# Side-chain changes in an antibody Fv against a pentapeptide repeat protein

The starting design was an antibody Fv set against a pentapeptide repeat-containing protein from Gammaproteobacteria, on a highly charged surface made mostly of loops. All structures and binding effects here were inferred by computation, not observed.

Target: MRNLFAPSLVGLRLQKSSFLFAKFRDCLFEETELRKSDFTESEFYNTEFRHCDLSRCDFSLTDGLDINHEINNISSMKIHQDAGFIILRRMGVIIS

Starting Fv: VH: QVQLVESGAEVKKPGSSVKVSCKASGGNFDDLIISWVRQAPGRGLEWMGRFKVHRDIPNYAQNFPGRVTITADKSTSTVYMELRSLTSDDTAVYYCARTLNFKYFPVWGQGTMVTVSS VL: AIRMTQSPSTLSASVGDRVTITCRASQTIDDILAWYQQKPGKAPKLLIYDSDILDSGVPSRFSGSGSGTEFTLTISSLQPDDFATYYCQQGSPDYPITFGQGTRLEIK

In silico complex, binder last:
Amino acid sequence: MRNLFAPSLVGLRLQKSSFLFAKFRDCLFEETELRKSDFTESEFYNTEFRHCDLSRCDFSLTDGLDINHEINNISSMKIHQDAGFIILRRMGVIIS
Amino acid sequence: QVQLVESGAEVKKPGSSVKVSCKASGGNFDDLIISWVRQAPGRGLEWMGRFKVHRDIPNYAQNFPGRVTITADKSTSTVYMELRSLTSDDTAVYYCARTLNFKYFPVWGQGTMVTVSS
Amino acid sequence: AIRMTQSPSTLSASVGDRVTITCRASQTIDDILAWYQQKPGKAPKLLIYDSDILDSGVPSRFSGSGSGTEFTLTISSLQPDDFATYYCQQGSPDYPITFGQGTRLEIK
Repeated sequence: MRNLFAPSLVGLRLQKSSFLFAKFRDCLFEETELRKSDFTESEFYNTEFRHCDLSRCDFSLTDGLDINHEINNISSMKIHQDAGFIILRRMGVIIS
Repeated sequence: QVQLVESGAEVKKPGSSVKVSCKASGGNFDDLIISWVRQAPGRGLEWMGRFKVHRDIPNYAQNFPGRVTITADKSTSTVYMELRSLTSDDTAVYYCARTLNFKYFPVWGQGTMVTVSS
Repeated sequence: AIRMTQSPSTLSASVGDRVTITCRASQTIDDILAWYQQKPGKAPKLLIYDSDILDSGVPSRFSGSGSGTEFTLTISSLQPDDFATYYCQQGSPDYPITFGQGTRLEIK
């Protein structure tokens, strides 16, 4: 089990990486290449993605994922429905 | 939906400079990455560089060594591209474009024709 | 720099035809490839990104495929609005953005 605490990950090339069962706390991924990476069963607390390529990532069974679709490439991500609801709220959709 | 509107056409003499503006509306300016792409008449597309508004940082293509400066004015939501030491080979339409993840261009300005002639 | 080569340079076709345009990269670009349509006097318009993802509002008759070095754009049933020049473009990290030389699709 990997734990990441408060790192600022700027401009990194992490495509096709494995982050299985990882815990991300207070992290910032900025301008980071993450496409085709596996985040399965990872946990996110106060963790932000800005200008990242998250295309084709597997975020299955994750907790706490919050992604701004307007500034990240999210094409073909696998996500849990809770993360989907957060994206809808960012679009201005009211979920009741 | 971001919209990009560029400044008007310009006629320039060799050796001079041109500064093209690209005004953005309909989105958060700080979140934009703006690229400049040019197209000579009857020719293909050539990437010139980009500007990350949030970080106030440009990156330039190697094909224009020392000749391109890209800046922004946040108070007017405008990105500028200046090309110096113009030659007739610089005659082209200059586009600004919103860049997605440094890779793709989903939104383009209408283009600015710059003609360089004696 | 990664050179992008399109074929054919010019393609003549009729309304209703199935059209395929190819794009070859000088080295692998994974699936980091876009297709643009450009009409005379207009800016390019994004059609497809990440090799096979249709941009919003693009008609479903357009499709893309490929990875590595070989890519295709297909129009399943050509419409009058589709006569234009098409460009592929790679966006691989660490390489400057480059475009193919273009394919002009003409009415037969």

H: and L: mark the binder's heavy and light chains, each numbered sequentially, and unprefixed residues belong to the target.

Basic side chains in CDR-H2 and CDR-H3 met the target's acidic Glu30, Glu31, Glu33 and Asp53. Light-chain aspartates met its basic Arg13, Lys16, Arg35, Lys36 and Arg56. Each variant was built on the best design so far, the incumbent, and compared with it.

## Asparagine in place of L:Asp31, glutamate in place of L:Asp94

Model output for L:Asn31 with L:Glu94 was severely impaired binding. L:Asp31 in CDR-L1 had formed salt bridges with Arg35, Lys36 and Arg56, and L:Asp94 in CDR-L3 with Arg13. The variant had no reliable pose. Neutralizing an acid amid three basic residues seemed the likelier cause, though the longer glutamate may have contributed.

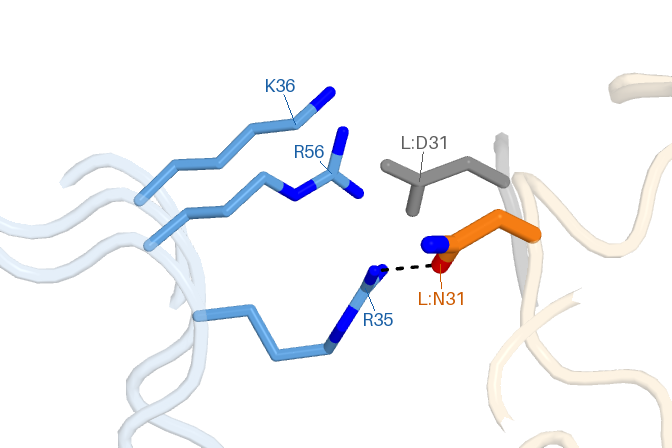
Asparagine in place of L:Asp31 near Arg35, Lys36 and Arg56, with the old side chain gray, the new one orange and target residues blue. Throughout, dashed lines are the polar contacts of just the one model drawn; a bond that most other predictions lack is treated as absent in the text.

## Tyrosine in place of both H:Phe102 and L:Asp50

In summary, the two tyrosines sent predicted binding sharply downward. H:Phe102 in CDR-H3 had rested against Glu31. L:Asp50 in CDR-L2 had paired with Arg35 and hydrogen-bonded to Asn73, Ser75 and, through backbone, Arg56. No dependable pose emerged, but a bulky, neutral ring plausibly disrupted that polar network.

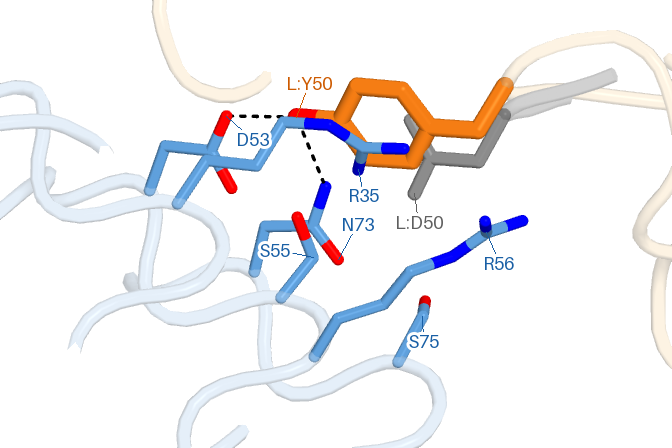
Tyrosine in place of L:Asp50, with Arg35, Asp53, Arg56, Asn73 and Ser75.

## Asparagine in place of H:Lys103, glutamine in place of L:Asp50

H:Asn103 and L:Gln50, applied together, yielded a far looser predicted binder. H:Lys103 in CDR-H3 had bridged Glu33 and Asp53, while L:Asp50 had held Arg35. The model could not place this variant with confidence. Amides can hydrogen-bond, but they probably could not substitute for the two charges.

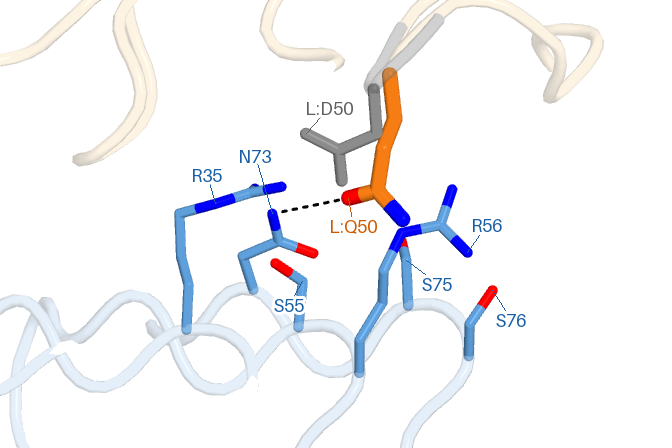
Glutamine in place of L:Asp50, with Arg35, Arg56, Asn73 and Ser75.

## Threonine in place of L:Asp30, glutamate in place of L:Asp52

With L:Thr30 and L:Glu52 on the binder, predicted binding was far below the incumbent's. L:Asp30 in CDR-L1 had paired with Lys16 and Lys36, and L:Asp52 in CDR-L2 with Arg56. Threonine removed one charge and glutamate extended the other's reach. Without a trustworthy pose, the two effects stayed unresolved.

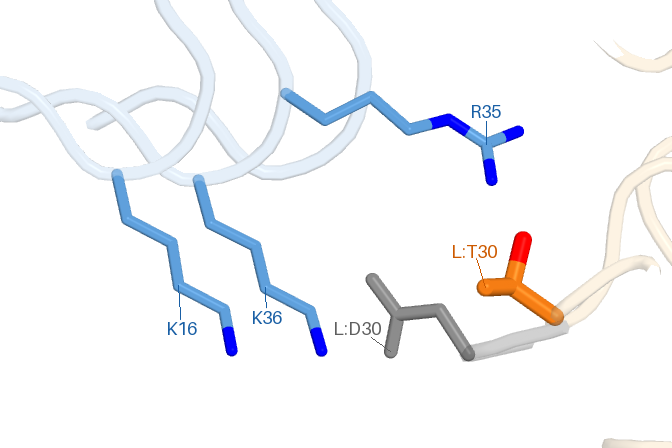
Threonine in place of L:Asp30, with Lys16, Arg35 and Lys36.

## Tyrosine in place of H:His54, isoleucine in place of L:Tyr49

The H:Tyr54 and L:Ile49 substitutions enhanced predicted affinity. In CDR-H2, histidine had hydrogen-bonded to Glu30, whereas tyrosine bonded to Glu31 and lay against Glu31 and His51. The framework residue L:Tyr49 had leaned on Ser75, but isoleucine only grazed Ser75 and Asn73. H:Lys52 also lost its packing against Glu31.

The larger ring at H:54 was the more plausible source of the gain, although it was not tested alone. Both changes entered the incumbent.

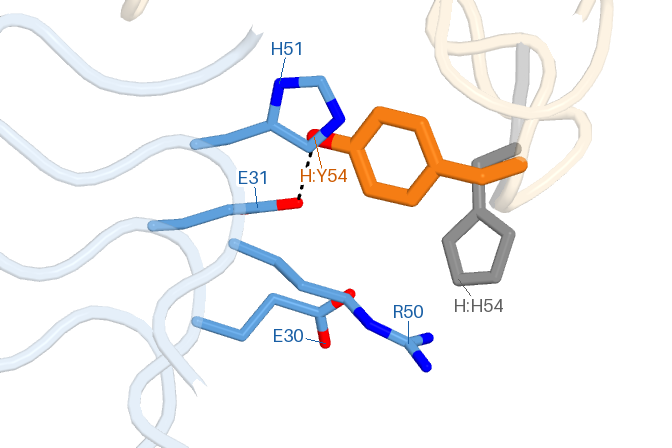
Tyrosine in place of H:His54, with Glu30, Glu31, Arg50 and His51.

## Valine in place of H:Asn101, arginine in place of H:Lys103

Here H:Val101 and H:Arg103 were examined, and modelled binding was enhanced. In the incumbent, H:Asn101 in CDR-H3 had only brushed the target, whereas valine settled against Asn72 and Asn73. Arginine kept lysine's salt bridges to Glu33 and Asp53. H:Lys52 regained its packing on Glu31, and H:Arg55 picked up a salt bridge there.

Closer packing with the charge preserved may explain the result. Both changes were carried forward.

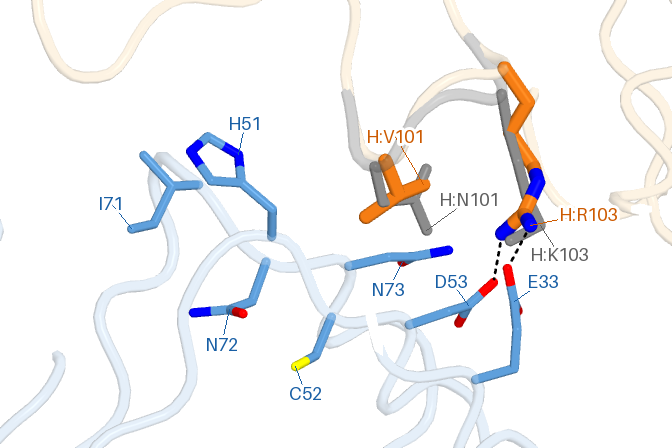
Valine in place of H:Asn101 and arginine in place of H:Lys103, with Glu33, Asp53, Asn72 and Asn73.

## Asparagine in place of H:Arg103, leucine in place of L:Pro93

For H:Asn103 with L:Leu93, the model indicated impaired binding. Asparagine gave up the salt bridges to Glu33 and Asp53 and found no lasting contact. In CDR-L3, leucine kept proline's packing on Glu33 and also reached Arg13. That added contact apparently did not make up for the missing charge.

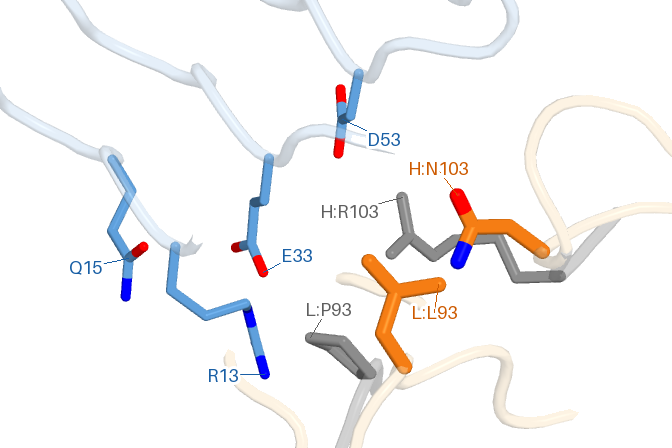
Leucine in place of L:Pro93 and asparagine in place of H:Arg103, with Arg13, Glu33 and Asp53.

## Histidine in place of H:Ile33, methionine in place of H:Val101

The predicted direction for H:His33 with H:Met101 was steeply downward. Histidine in CDR-H1 added Glu31 to isoleucine's contact with His51. Methionine lay against Cys52 and Asp53 instead of Asn72 and Asn73. Meanwhile H:Tyr54 lost its hydrogen bond to Glu31 and its packing on Glu31 and His51, suggesting that the larger side chains displaced a useful neighbor.

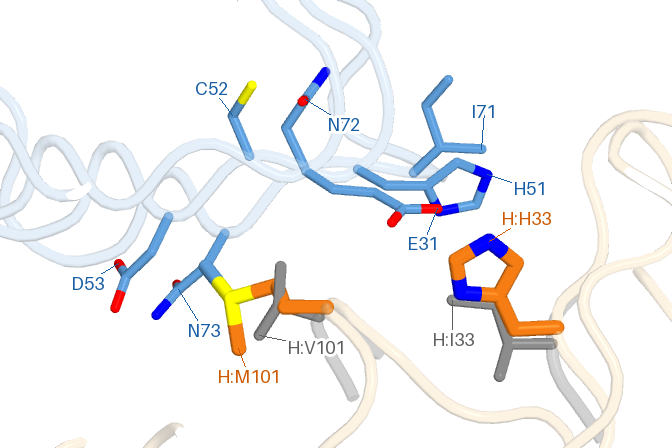
Methionine in place of H:Val101 and histidine in place of H:Ile33, with Glu31, His51, Cys52, Asp53, Asn72 and Asn73.

## Proline in place of H:Phe102, arginine in place of L:Pro93

Introducing H:Pro102 and L:Arg93 gave a much looser binder in the model. Proline abandoned Glu31 and merely skimmed Arg35, Asp53 and Asn73. Arginine still touched Glu33 and hydrogen-bonded to the backbone of Gly11 and Glu31, but brought positive charge against Arg13. Although H:Val101 reached His51, H:Arg103 lost both salt bridges, perhaps because the adjacent proline reshaped the loop.

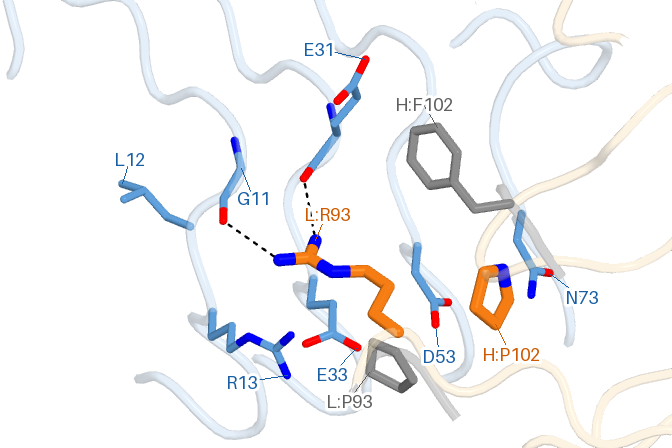
Arginine in place of L:Pro93 and proline in place of H:Phe102, with Gly11, Arg13, Glu31, Glu33 and Asp53.

## Arginine in place of H:Phe102, methionine in place of H:Arg103

With H:Arg102 and H:Met103, computed binding was down from the incumbent. The positive charge effectively moved back one residue. H:Arg102 formed salt bridges with Glu31 and Glu33, where phenylalanine had simply packed against Glu31. Methionine touched Asp53 without offering a countercharge, which suggested that the charge's placement mattered.

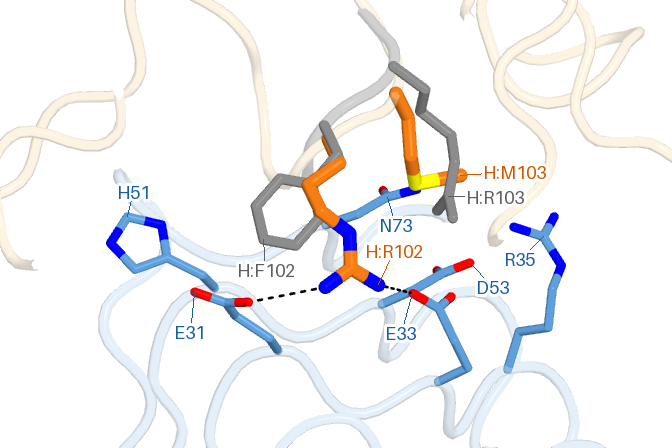
Arginine in place of H:Phe102 and methionine in place of H:Arg103, with Glu31, Glu33 and Asp53.

## Serine in place of H:Lys52, glutamine in place of H:Tyr104

The H:Ser52 and H:Gln104 substitutions greatly reduced predicted affinity. Lysine in CDR-H2 had supplied both packing and a salt bridge to Glu31, which serine scarcely reached. Glutamine in CDR-H3, like tyrosine, only brushed Asn73. H:Val101 gained contact with Asp53, but H:Asp31 left Ile71 and L:Asp50 lost its bond to Ser75. The missing lysine was the clearest suspect, though tyrosine may have supported its loop.

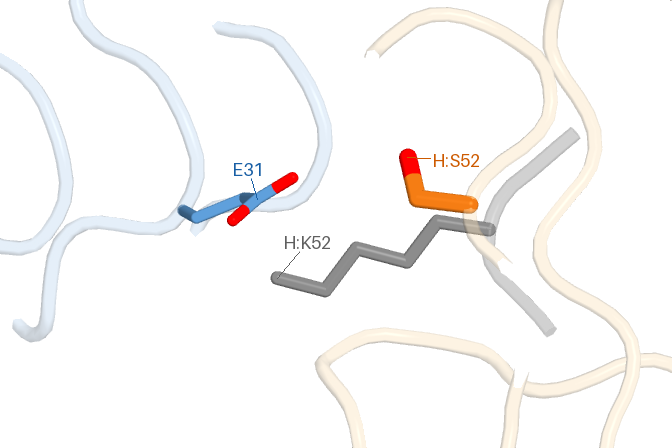
Serine in place of H:Lys52, with Glu31.

## Histidine in place of L:Ile49, lysine in place of L:Asp52

When L:His49 and L:Lys52 were examined, predicted binding was diminished. Histidine stayed as marginal to Asn73 and Ser75 as isoleucine had been. Lysine exchanged the Arg56 salt bridge for no stable contact, and L:Asp50 lost its backbone hydrogen bond to Arg56. Reversing the charge beside that arginine probably accounted for the decline.

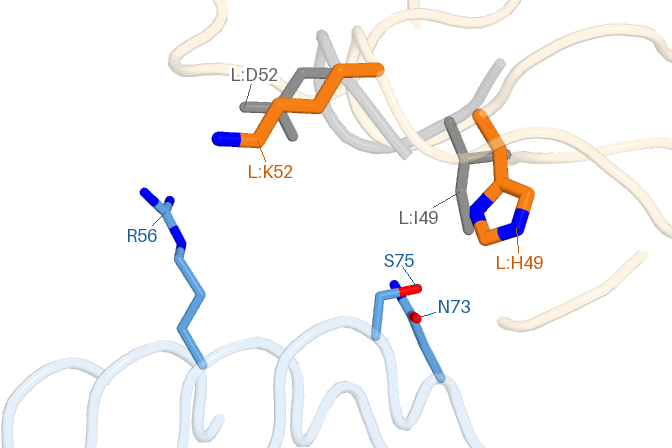
Histidine in place of L:Ile49 and lysine in place of L:Asp52, with Arg56, Asn73 and Ser75.

## Leucine in place of H:Phe102

Model output for H:Leu102 was improved binding. Leucine packed against Glu31 just as phenylalanine had, so the contacts did not explain the gain. A smaller, flexible hydrophobic side chain may have fitted more comfortably. Made alone, this change could take the credit, and it joined the incumbent.

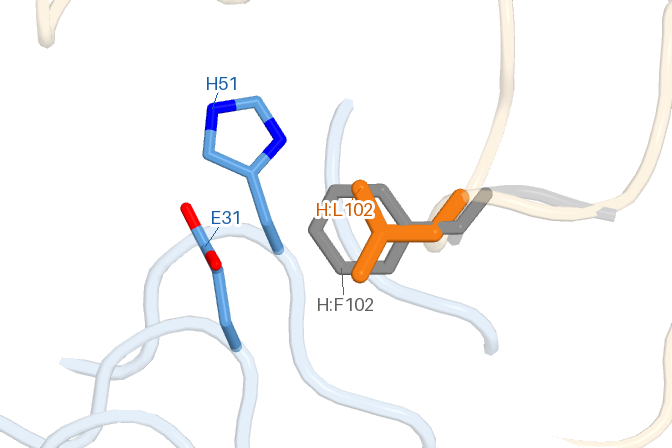
Leucine in place of H:Phe102, with Glu31 and His51.

## Histidine in place of H:Leu100, lysine in place of L:Asp50

Taken together, H:His100 and L:Lys50 moved predicted binding far downward. H:Leu100 in CDR-H3 had lain against Ile71 and Asn72, and L:Asp50 had paired with Arg35. No credible pose was found. Lysine might have suited nearby Asp53, but it would also have faced Arg35 and Arg56, while histidine made a hydrophobic contact more polar.

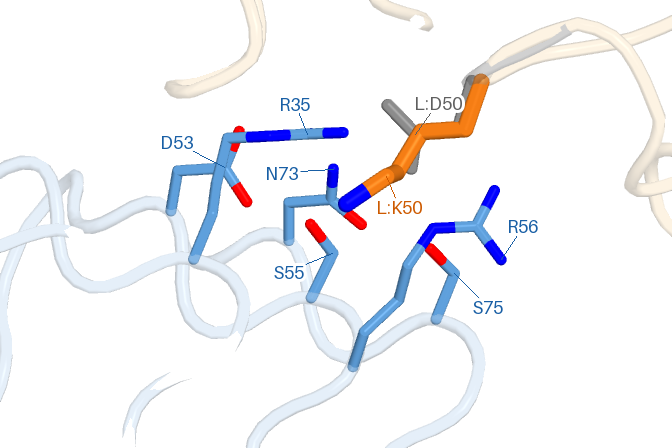
Lysine in place of L:Asp50, overlaid on the earlier design's pose, with Arg35, Asp53, Arg56, Asn73 and Ser75.

## Valine in place of H:Ile33, serine in place of L:Asp31

H:Val33 and L:Ser31 yielded a looser predicted binder. The shorter valine nearly lost isoleucine's contact with His51. Serine surrendered the salt bridges to Arg35 and Arg56 and held nothing steadily. L:Asp30 also let go of Lys36, and L:Asp50 of Ser75, suggesting that these acids depended on one another.

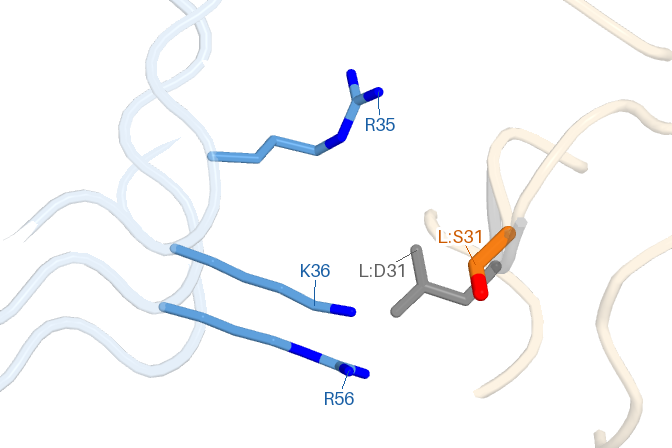
Serine in place of L:Asp31, with Arg35, Lys36 and Arg56.

## The resulting design

The best design carried H:Tyr54, H:Val101, H:Leu102, H:Arg103 and L:Ile49. Its predicted binding was far better than the starting design's, with moderate confidence in the modelled interface.

Final Fv: VH: QVQLVESGAEVKKPGSSVKVSCKASGGNFDDLIISWVRQAPGRGLEWMGRFKVYRDIPNYAQNFPGRVTITADKSTSTVYMELRSLTSDDTAVYYCARTLVLRYFPVWGQGTMVTVSS VL: AIRMTQSPSTLSASVGDRVTITCRASQTIDDILAWYQQKPGKAPKLLIIDSDILDSGVPSRFSGSGSGTEFTLTISSLQPDDFATYYCQQGSPDYPITFGQGTRLEIK

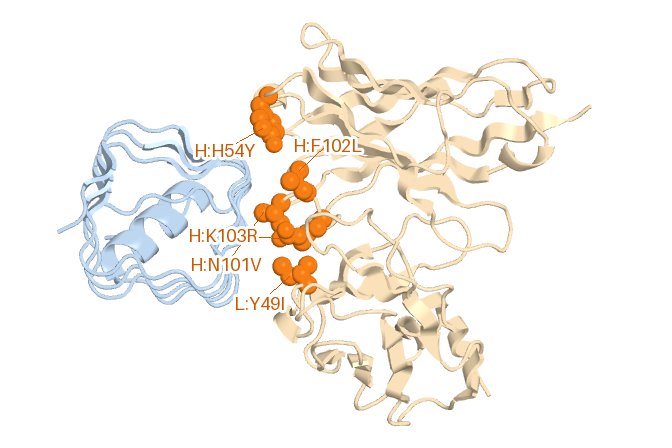
The whole final complex, with the target pale blue, the binder pale orange and the changed side chains as orange spheres.

## What this target wants from a binder

The predictions favored matching charge on both sides of the site. That meant keeping aspartates at L:30, L:31, L:50 and L:52 against Arg35, Lys36 and Arg56, with L:Asp94 at Arg13. It also meant H:Lys52 and H:Arg55 against the Glu30 and Glu31 patch, and a basic residue at H:103 spanning Glu33 and Asp53.

Around those charges, the predictions favored tyrosine at H:54 against Glu31 and His51, and aliphatic side chains elsewhere: H:Ile33 on His51, H:Leu100 on Ile71, H:Val101 on Asn72 and Asn73, and H:Leu102 on Glu31.

They disfavored neutralizing or reversing the paired charges, proline at H:102, and extra bulk at H:33 and H:101, even where new contacts appeared. Only H:Leu102 was tested alone, so the other preferences remained inferences from paired changes or retained contacts.